# Design review: a minibinder against a CBS domain-containing protein

The target was a CBS domain-containing protein from Gammaproteobacteria.

Target sequence: MSDLTVSALMGKHPMAIALGTELTEVVEQLLQHKASGLPVVDANQRVVGFVSEQDCLRKLLVSSYHCEGSLIVDEFMHGEPLTVKESDSVVDVAEQMVNQKPKVYPVVDDQKRLVGLLSRHQVLRALKDTRRACDA

Starting binder sequence: SSSEEAAEALNAYGGGFRSEEERQELRAHKRELADFIRANPNDPRVKEFKIIIRLIMQMLGEENSPEAPAFYAVLAQ

This is the structural model for those sequences.
Amino acid sequence: MSDLTVSALMGKHPMAIALGTELTEVVEQLLQHKASGLPVVDANQRVVGFVSEQDCLRKLLVSSYHCEGSLIVDEFMHGEPLTVKESDSVVDVAEQMVNQKPKVYPVVDDQKRLVGLLSRHQVLRALKDTRRACDA
Amino acid sequence: SSSEEAAEALNAYGGGFRSEEERQELRAHKRELADFIRANPNDPRVKEFKIIIRLIMQMLGEENSPEAPAFYAVLAQ
Repeated sequence: MSDLTVSALMGKHPMAIALGTELTEVVEQLLQHKASGLPVVDANQRVVGFVSEQDCLRKLLVSSYHCEGSLIVDEFMHGEPLTVKESDSVVDVAEQMVNQKPKVYPVVDDQKRLVGLLSRHQVLRALKDTRRACDA
Repeated sequence: SSSEEAAEALNAYGGGFRSEEERQELRAHKRELADFIRANPNDPRVKEFKIIIRLIMQMLGEENSPEAPAFYAVLAQ
């Protein structure tokens, strides 16, 4: 059978945060989707950042004490997002995970446009299934 | 990478380790906000404080803890 690729496992309805999204709406998206973090995209769906629960909490706590105005995700996101491609081998991605990388990877095309999400759980499950095939 | 760099990367992407001291600070803040809401249910900041409580519960994985029902009661106000 063909090599197991990211495209075979990835979630194809990727959730993302648009640039310009206010902090409280970012948090609502994280809570609604039970996500510890989400990619941030520009108007062309290119992944330009990543934002986590920790990032949001830090900003909420500062806001509640200092009466600051609205924050938008552009102001506090991480601008060097870790991503994978649809054609990447799941085994290669798992090897990268040895360094305890994020629980979710944005999946991008050659133009860095978001096309999916790949979770650590999906990768681990796929590797377990591959091992069983070898045992047969 | 070093263990410190790996921990920072995990925290940045929501997968990091939290010390017991950090976890206790989050719990204390959550309780303080819940107490505030019980005492001040019409304060205009209550909506934001509920969001913070919900986020802390998710970050700590305490949505189903023995104490969770008391917080859900506050959130339902």

All structures and changes in binding described here were predicted by computer, not measured in the lab.

## Helices 3 and 1, and the loop after helix 1

In the presence of the first change, L55V, predicted binding appeared greatly diminished. In the starting design, Leu55 on binder helix 3 had nestled against the target's Val27, Glu53, Cys56 and Leu57. With valine, the binder could not be placed reliably, perhaps because the shorter, beta-branched side chain filled this mostly nonpolar site poorly. The starting design remained the parent.

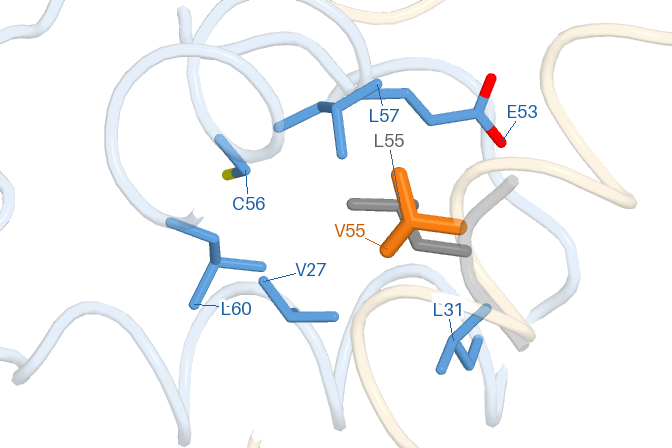
L55V laid onto the parent's pose, with the old side chain gray, the new one orange, and target Val27, Leu31, Glu53, Cys56, Leu57 and Leu60 blue. Here and below, any dashes link polar atoms that lie close in one sampled model; the text counts only contacts that most of the models share.

The complex with the binder bearing S3P was predicted to be tighter than the parent's. Ser3, early in binder helix 1, had no consistent partner, whereas proline rested on target Val91. Binder Ser1 also gained a hydrogen bond to target Glu95, and binder Leu10 gained a backbone hydrogen bond to target Arg120 and contact with target Val123. Proline suits a helix's first turn, and its nonpolar ring may have helped seat this one. S3P was carried forward.

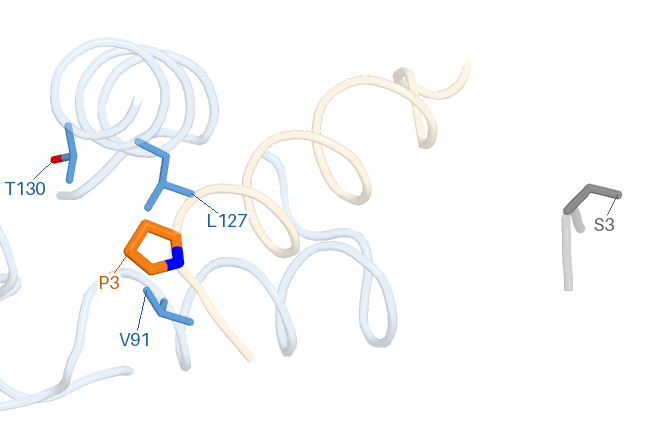
S3P, with the old binder laid onto the new pose, near target Val91, Leu127 and Thr130.

Introducing R18E sharply lowered predicted affinity. Arg18, in a binder loop, had only grazed target Gln54, yet glutamate left no dependable binding pose. The charge reversal may have mattered, but so faint a contact did not explain the loss. Arginine stayed.

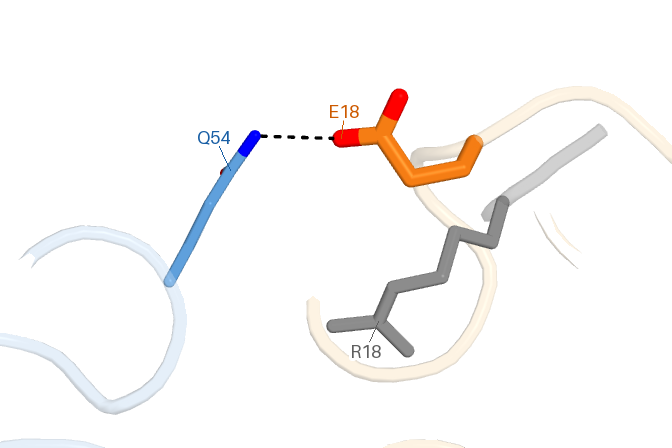
R18E beside target Gln54.

With G14E present, modelled binding appeared essentially unaffected. Gly14 on binder helix 1 had brushed target Arg120, and glutamate found no lasting partner, so no stable salt bridge formed. The backbone hydrogen bond from binder Leu10 to that arginine also disappeared, at no evident cost. The change was not kept.

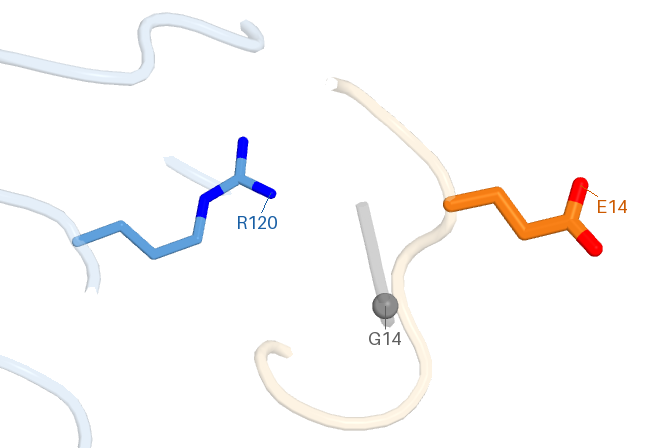
G14E beside target Arg120.

## Binder Gln58 and Leu10

The complex carrying Q58D was computed to be looser than the parent's. Gln58 on binder helix 3 had hydrogen-bonded to the target's Leu30 and Ala35 backbone and to its Glu53, while lying against its Leu31 and Lys34. Aspartate still touched Leu31 and Glu53 but lost the hydrogen bonds and put a negative charge near that glutamate. Shorter reach and repulsion probably both hurt, and glutamine was retained.

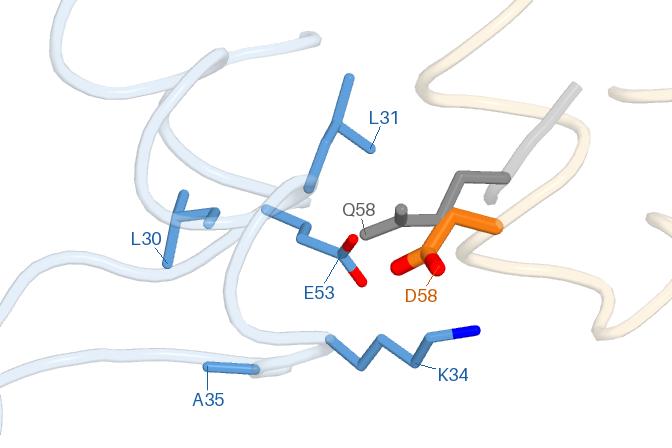
Q58D among target Leu30, Leu31, Lys34, Ala35 and Glu53.

Introducing L10D into helix 1 lowered the binder's expected affinity. Leucine had covered a largely nonpolar patch formed by target Ala94, Met97, Val98, Arg120, Val123 and Leu124, whereas aspartate merely skimmed target Gln100. The pose shifted, bringing binder Tyr13 to target Phe50, Pro81 and the Leu82 backbone, while binder Ser1, Pro3 and Ala7 let go of target Glu95, Val91 and Leu127. The cost of burying a charge plausibly displaced the helix. The parent was unchanged.

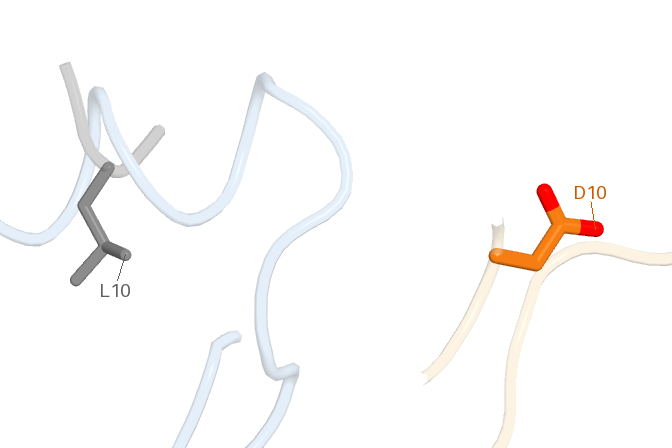
L10D, with the old binder laid onto the new pose and no target residue close enough to draw.

In the presence of L10P, predicted binding also appeared diminished. The binder again moved, with proline meeting target Phe50 and His78 instead of leucine's patch, and the same contacts of binder Ser1, Pro3 and Ala7 were lost. Proline can distort a helix at this depth, but the two steps together suggested that the patch needed leucine's nonpolar bulk. Leucine stayed.

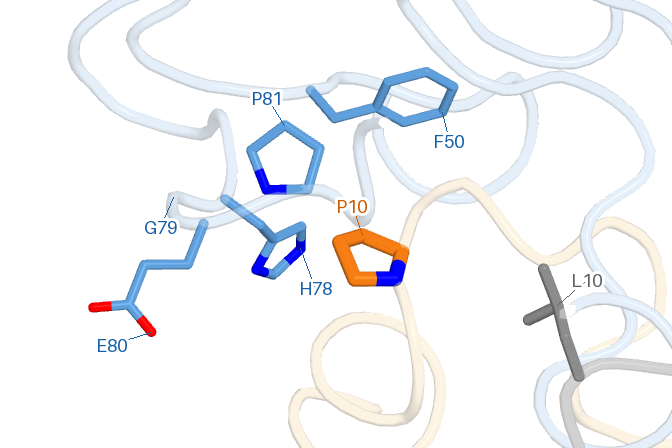
L10P, with the old binder laid onto the new pose, near target Phe50, His78, Gly79, Glu80 and Pro81.

## Around target Leu57

The complex bearing M59T was predicted to be far looser than the parent's. Met59 on binder helix 3 had stretched across target Glu53, Gln54 and Leu57, and with threonine no convincing arrangement emerged. A short, polar, branched side chain probably could not span that surface. The change was dropped.

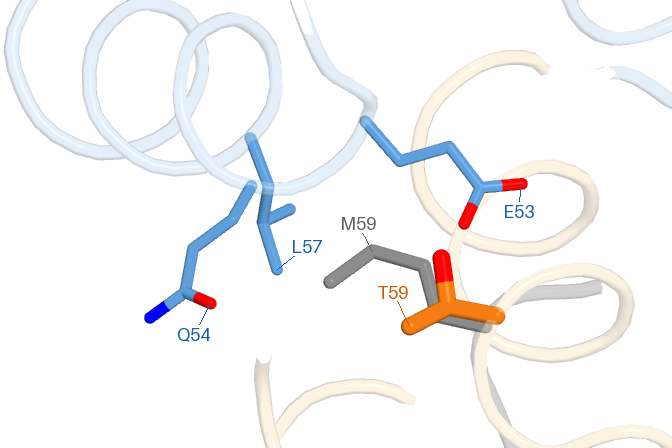
M59T laid onto the parent's pose, beside target Glu53, Gln54 and Leu57.

Introducing I56T kept predicted affinity about level. Ile56, a turn earlier on the same binder helix, had leaned on target Leu57, which threonine only just reached. This contact seemed more dispensable than its neighbours', though the parent kept isoleucine.

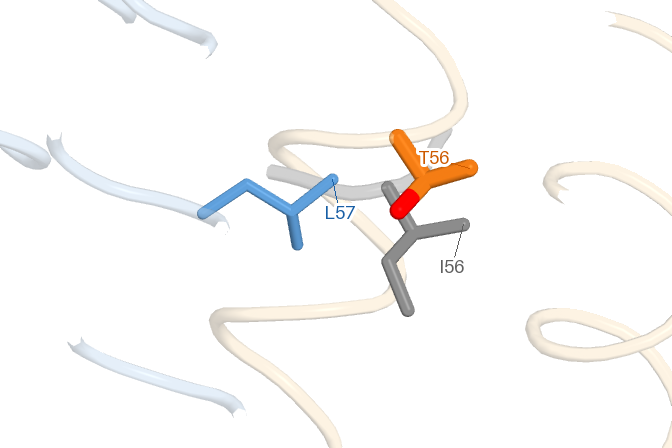
I56T beside target Leu57.

## Helix 2 and the early turns of helix 3

In the presence of E32F, modelled binding appeared enhanced. Neither glutamate nor phenylalanine at this helix 2 position consistently touched the target, so the contacts did not explain the gain. An effect on the binder's own packing or net charge was possible. E32F joined S3P in the parent.

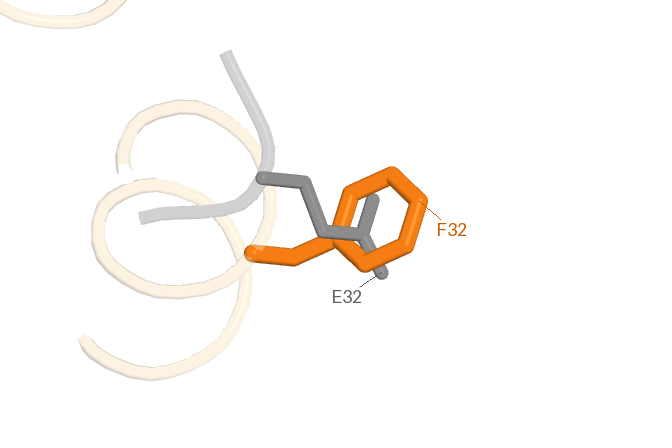
E32F, with no target residue close enough to draw.

The complex with the binder bearing I52N was expected to be much looser than the parent's. Ile52 on binder helix 3 had sat against target Leu60 and Leu61, and the asparagine variant had no trustworthy pose. A polar amide was presumably a poor match for these leucines, and isoleucine remained.

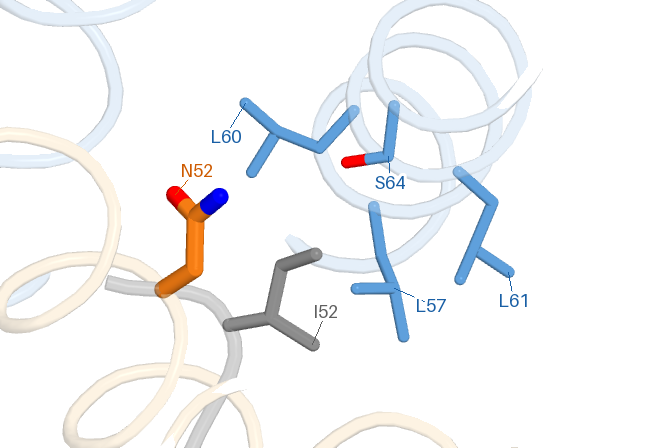
I52N among target Leu57, Leu60, Leu61 and Ser64.

Introducing R45G left computed affinity much as it was. Arg45 on binder helix 3 had made only glancing contact with target Ser64, and glycine made none that persisted. The side chain apparently contributed little in this parent. The change was not adopted.

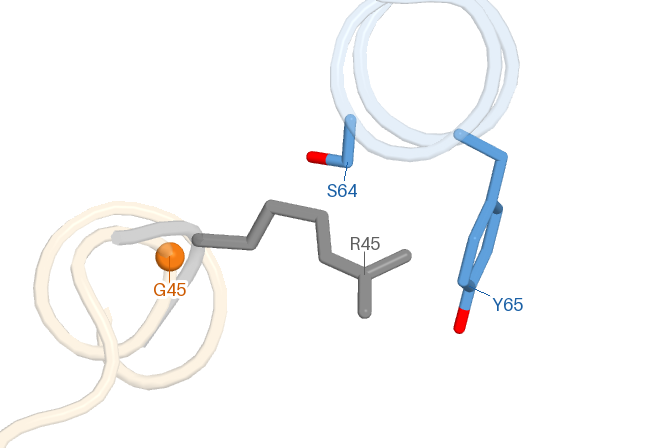
R45G near target Ser64 and Tyr65.

With E48N present, predicted binding appeared stronger. Glu48 on binder helix 3 had lain against target Leu60 and Ser64 and hydrogen-bonded to target Ser63. Asparagine bonded to Ser64 instead, while binder Asn11 gained contact with target Leu124 and binder Arg45 with target Cys67. The shorter, neutral amide may have suited the serine's hydroxyl and let the binder settle more closely. E48N was carried forward.

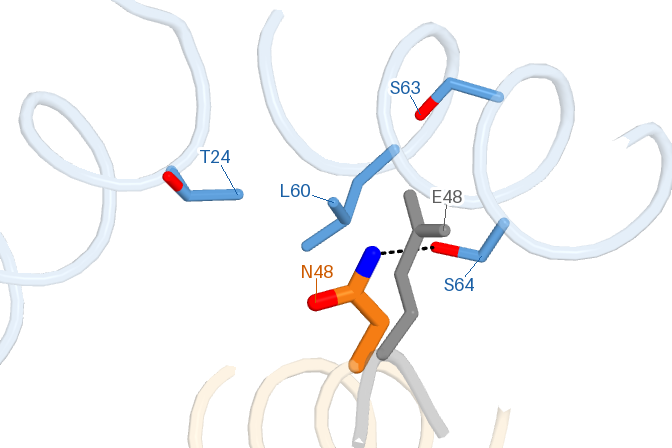
E48N among target Thr24, Leu60, Ser63 and Ser64.

The complex carrying R45K was predicted to be about as tight as the new parent's. Lysine preserved arginine's contact with target Cys67, consistent with swapping one long, positive side chain for another. Arginine was retained.

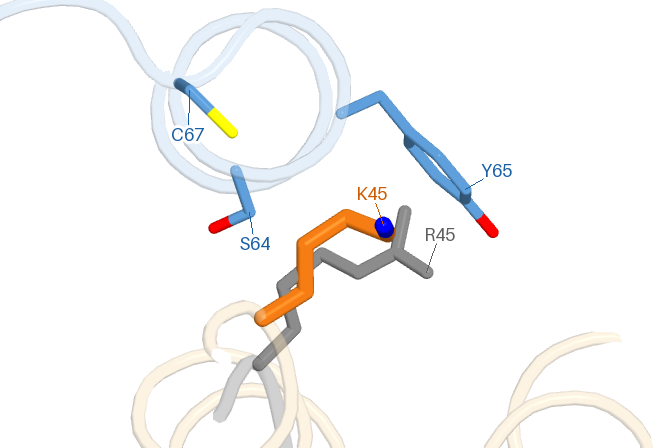
R45K near target Ser64, Tyr65 and Cys67.

## Binder Leu55 and the start of helix 1

Introducing L55V, this time into the S3P+E32F+E48N parent, lowered predicted affinity. Valine touched target Leu31 but gave up leucine's contacts with target Val27, Glu53, Cys56 and Leu57. Added packing of binder Gln58 against target Glu53 did not compensate. The loss was milder than in the first step, but valine again seemed too short for the site and was discarded.

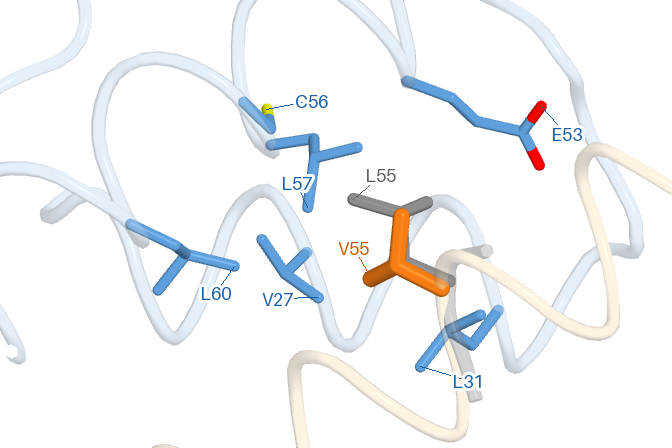
L55V among target Val27, Leu31, Glu53, Cys56, Leu57 and Leu60.

In the presence of E4F, modelled binding appeared largely unaffected. Both side chains at this helix 1 position rested against target Arg131, suggesting that a negative charge was not required. Binder Ala6 gained contact with target Val91, while binder Asn11 lost target Leu124. The change was not kept.

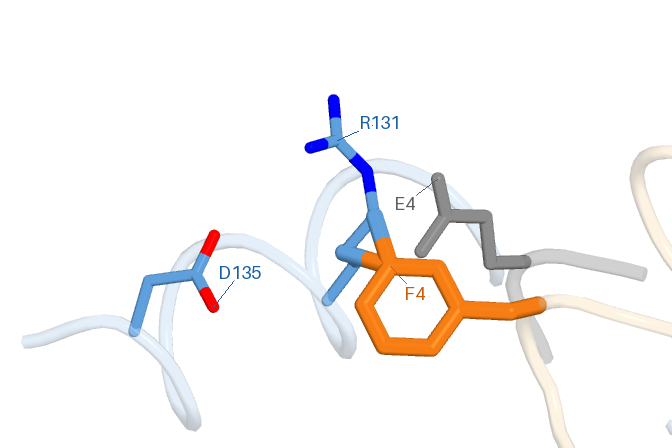
E4F near target Arg131 and Asp135.

## The whole interface

The best design was S3P+E32F+E48N, with a confidently modelled interface and far better predicted binding than the starting design.

Final binder sequence: SSPEEAAEALNAYGGGFRSEEERQELRAHKRFLADFIRANPNDPRVKNFKIIIRLIMQMLGEENSPEAPAFYAVLAQ

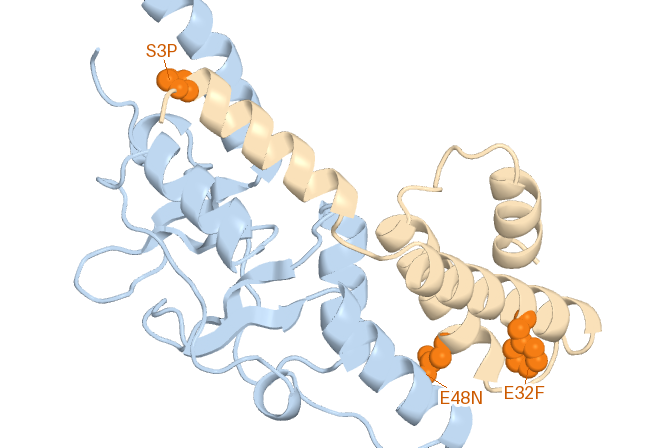
The final complex, with the target pale blue, the binder pale orange and the side chains of S3P+E32F+E48N as orange spheres.

The predictions favored substantial nonpolar side chains on two target surfaces. On binder helix 3, Ile52, Leu55 and Met59 covered the region around target Val27, Leu57, Leu60 and Leu61. On helix 1, Leu10 occupied the patch around target Met97, Val98 and Val123, supported by binder Pro3 against target Val91. Neutral amides were preferred over the acids compared at binder positions 58 and 48: glutamine to reach the target's backbone and Glu53, and asparagine to meet its Ser64. Binder Arg18 and Phe32 were favored for reasons the contacts left unclear, while positions 4, 14, 45 and 56 tolerated the changes tried.

The predictions argued against shortening the nonpolar anchors or making them polar, placing proline at binder position 10, reversing the charge at position 18, and bringing an acid close to target Glu53.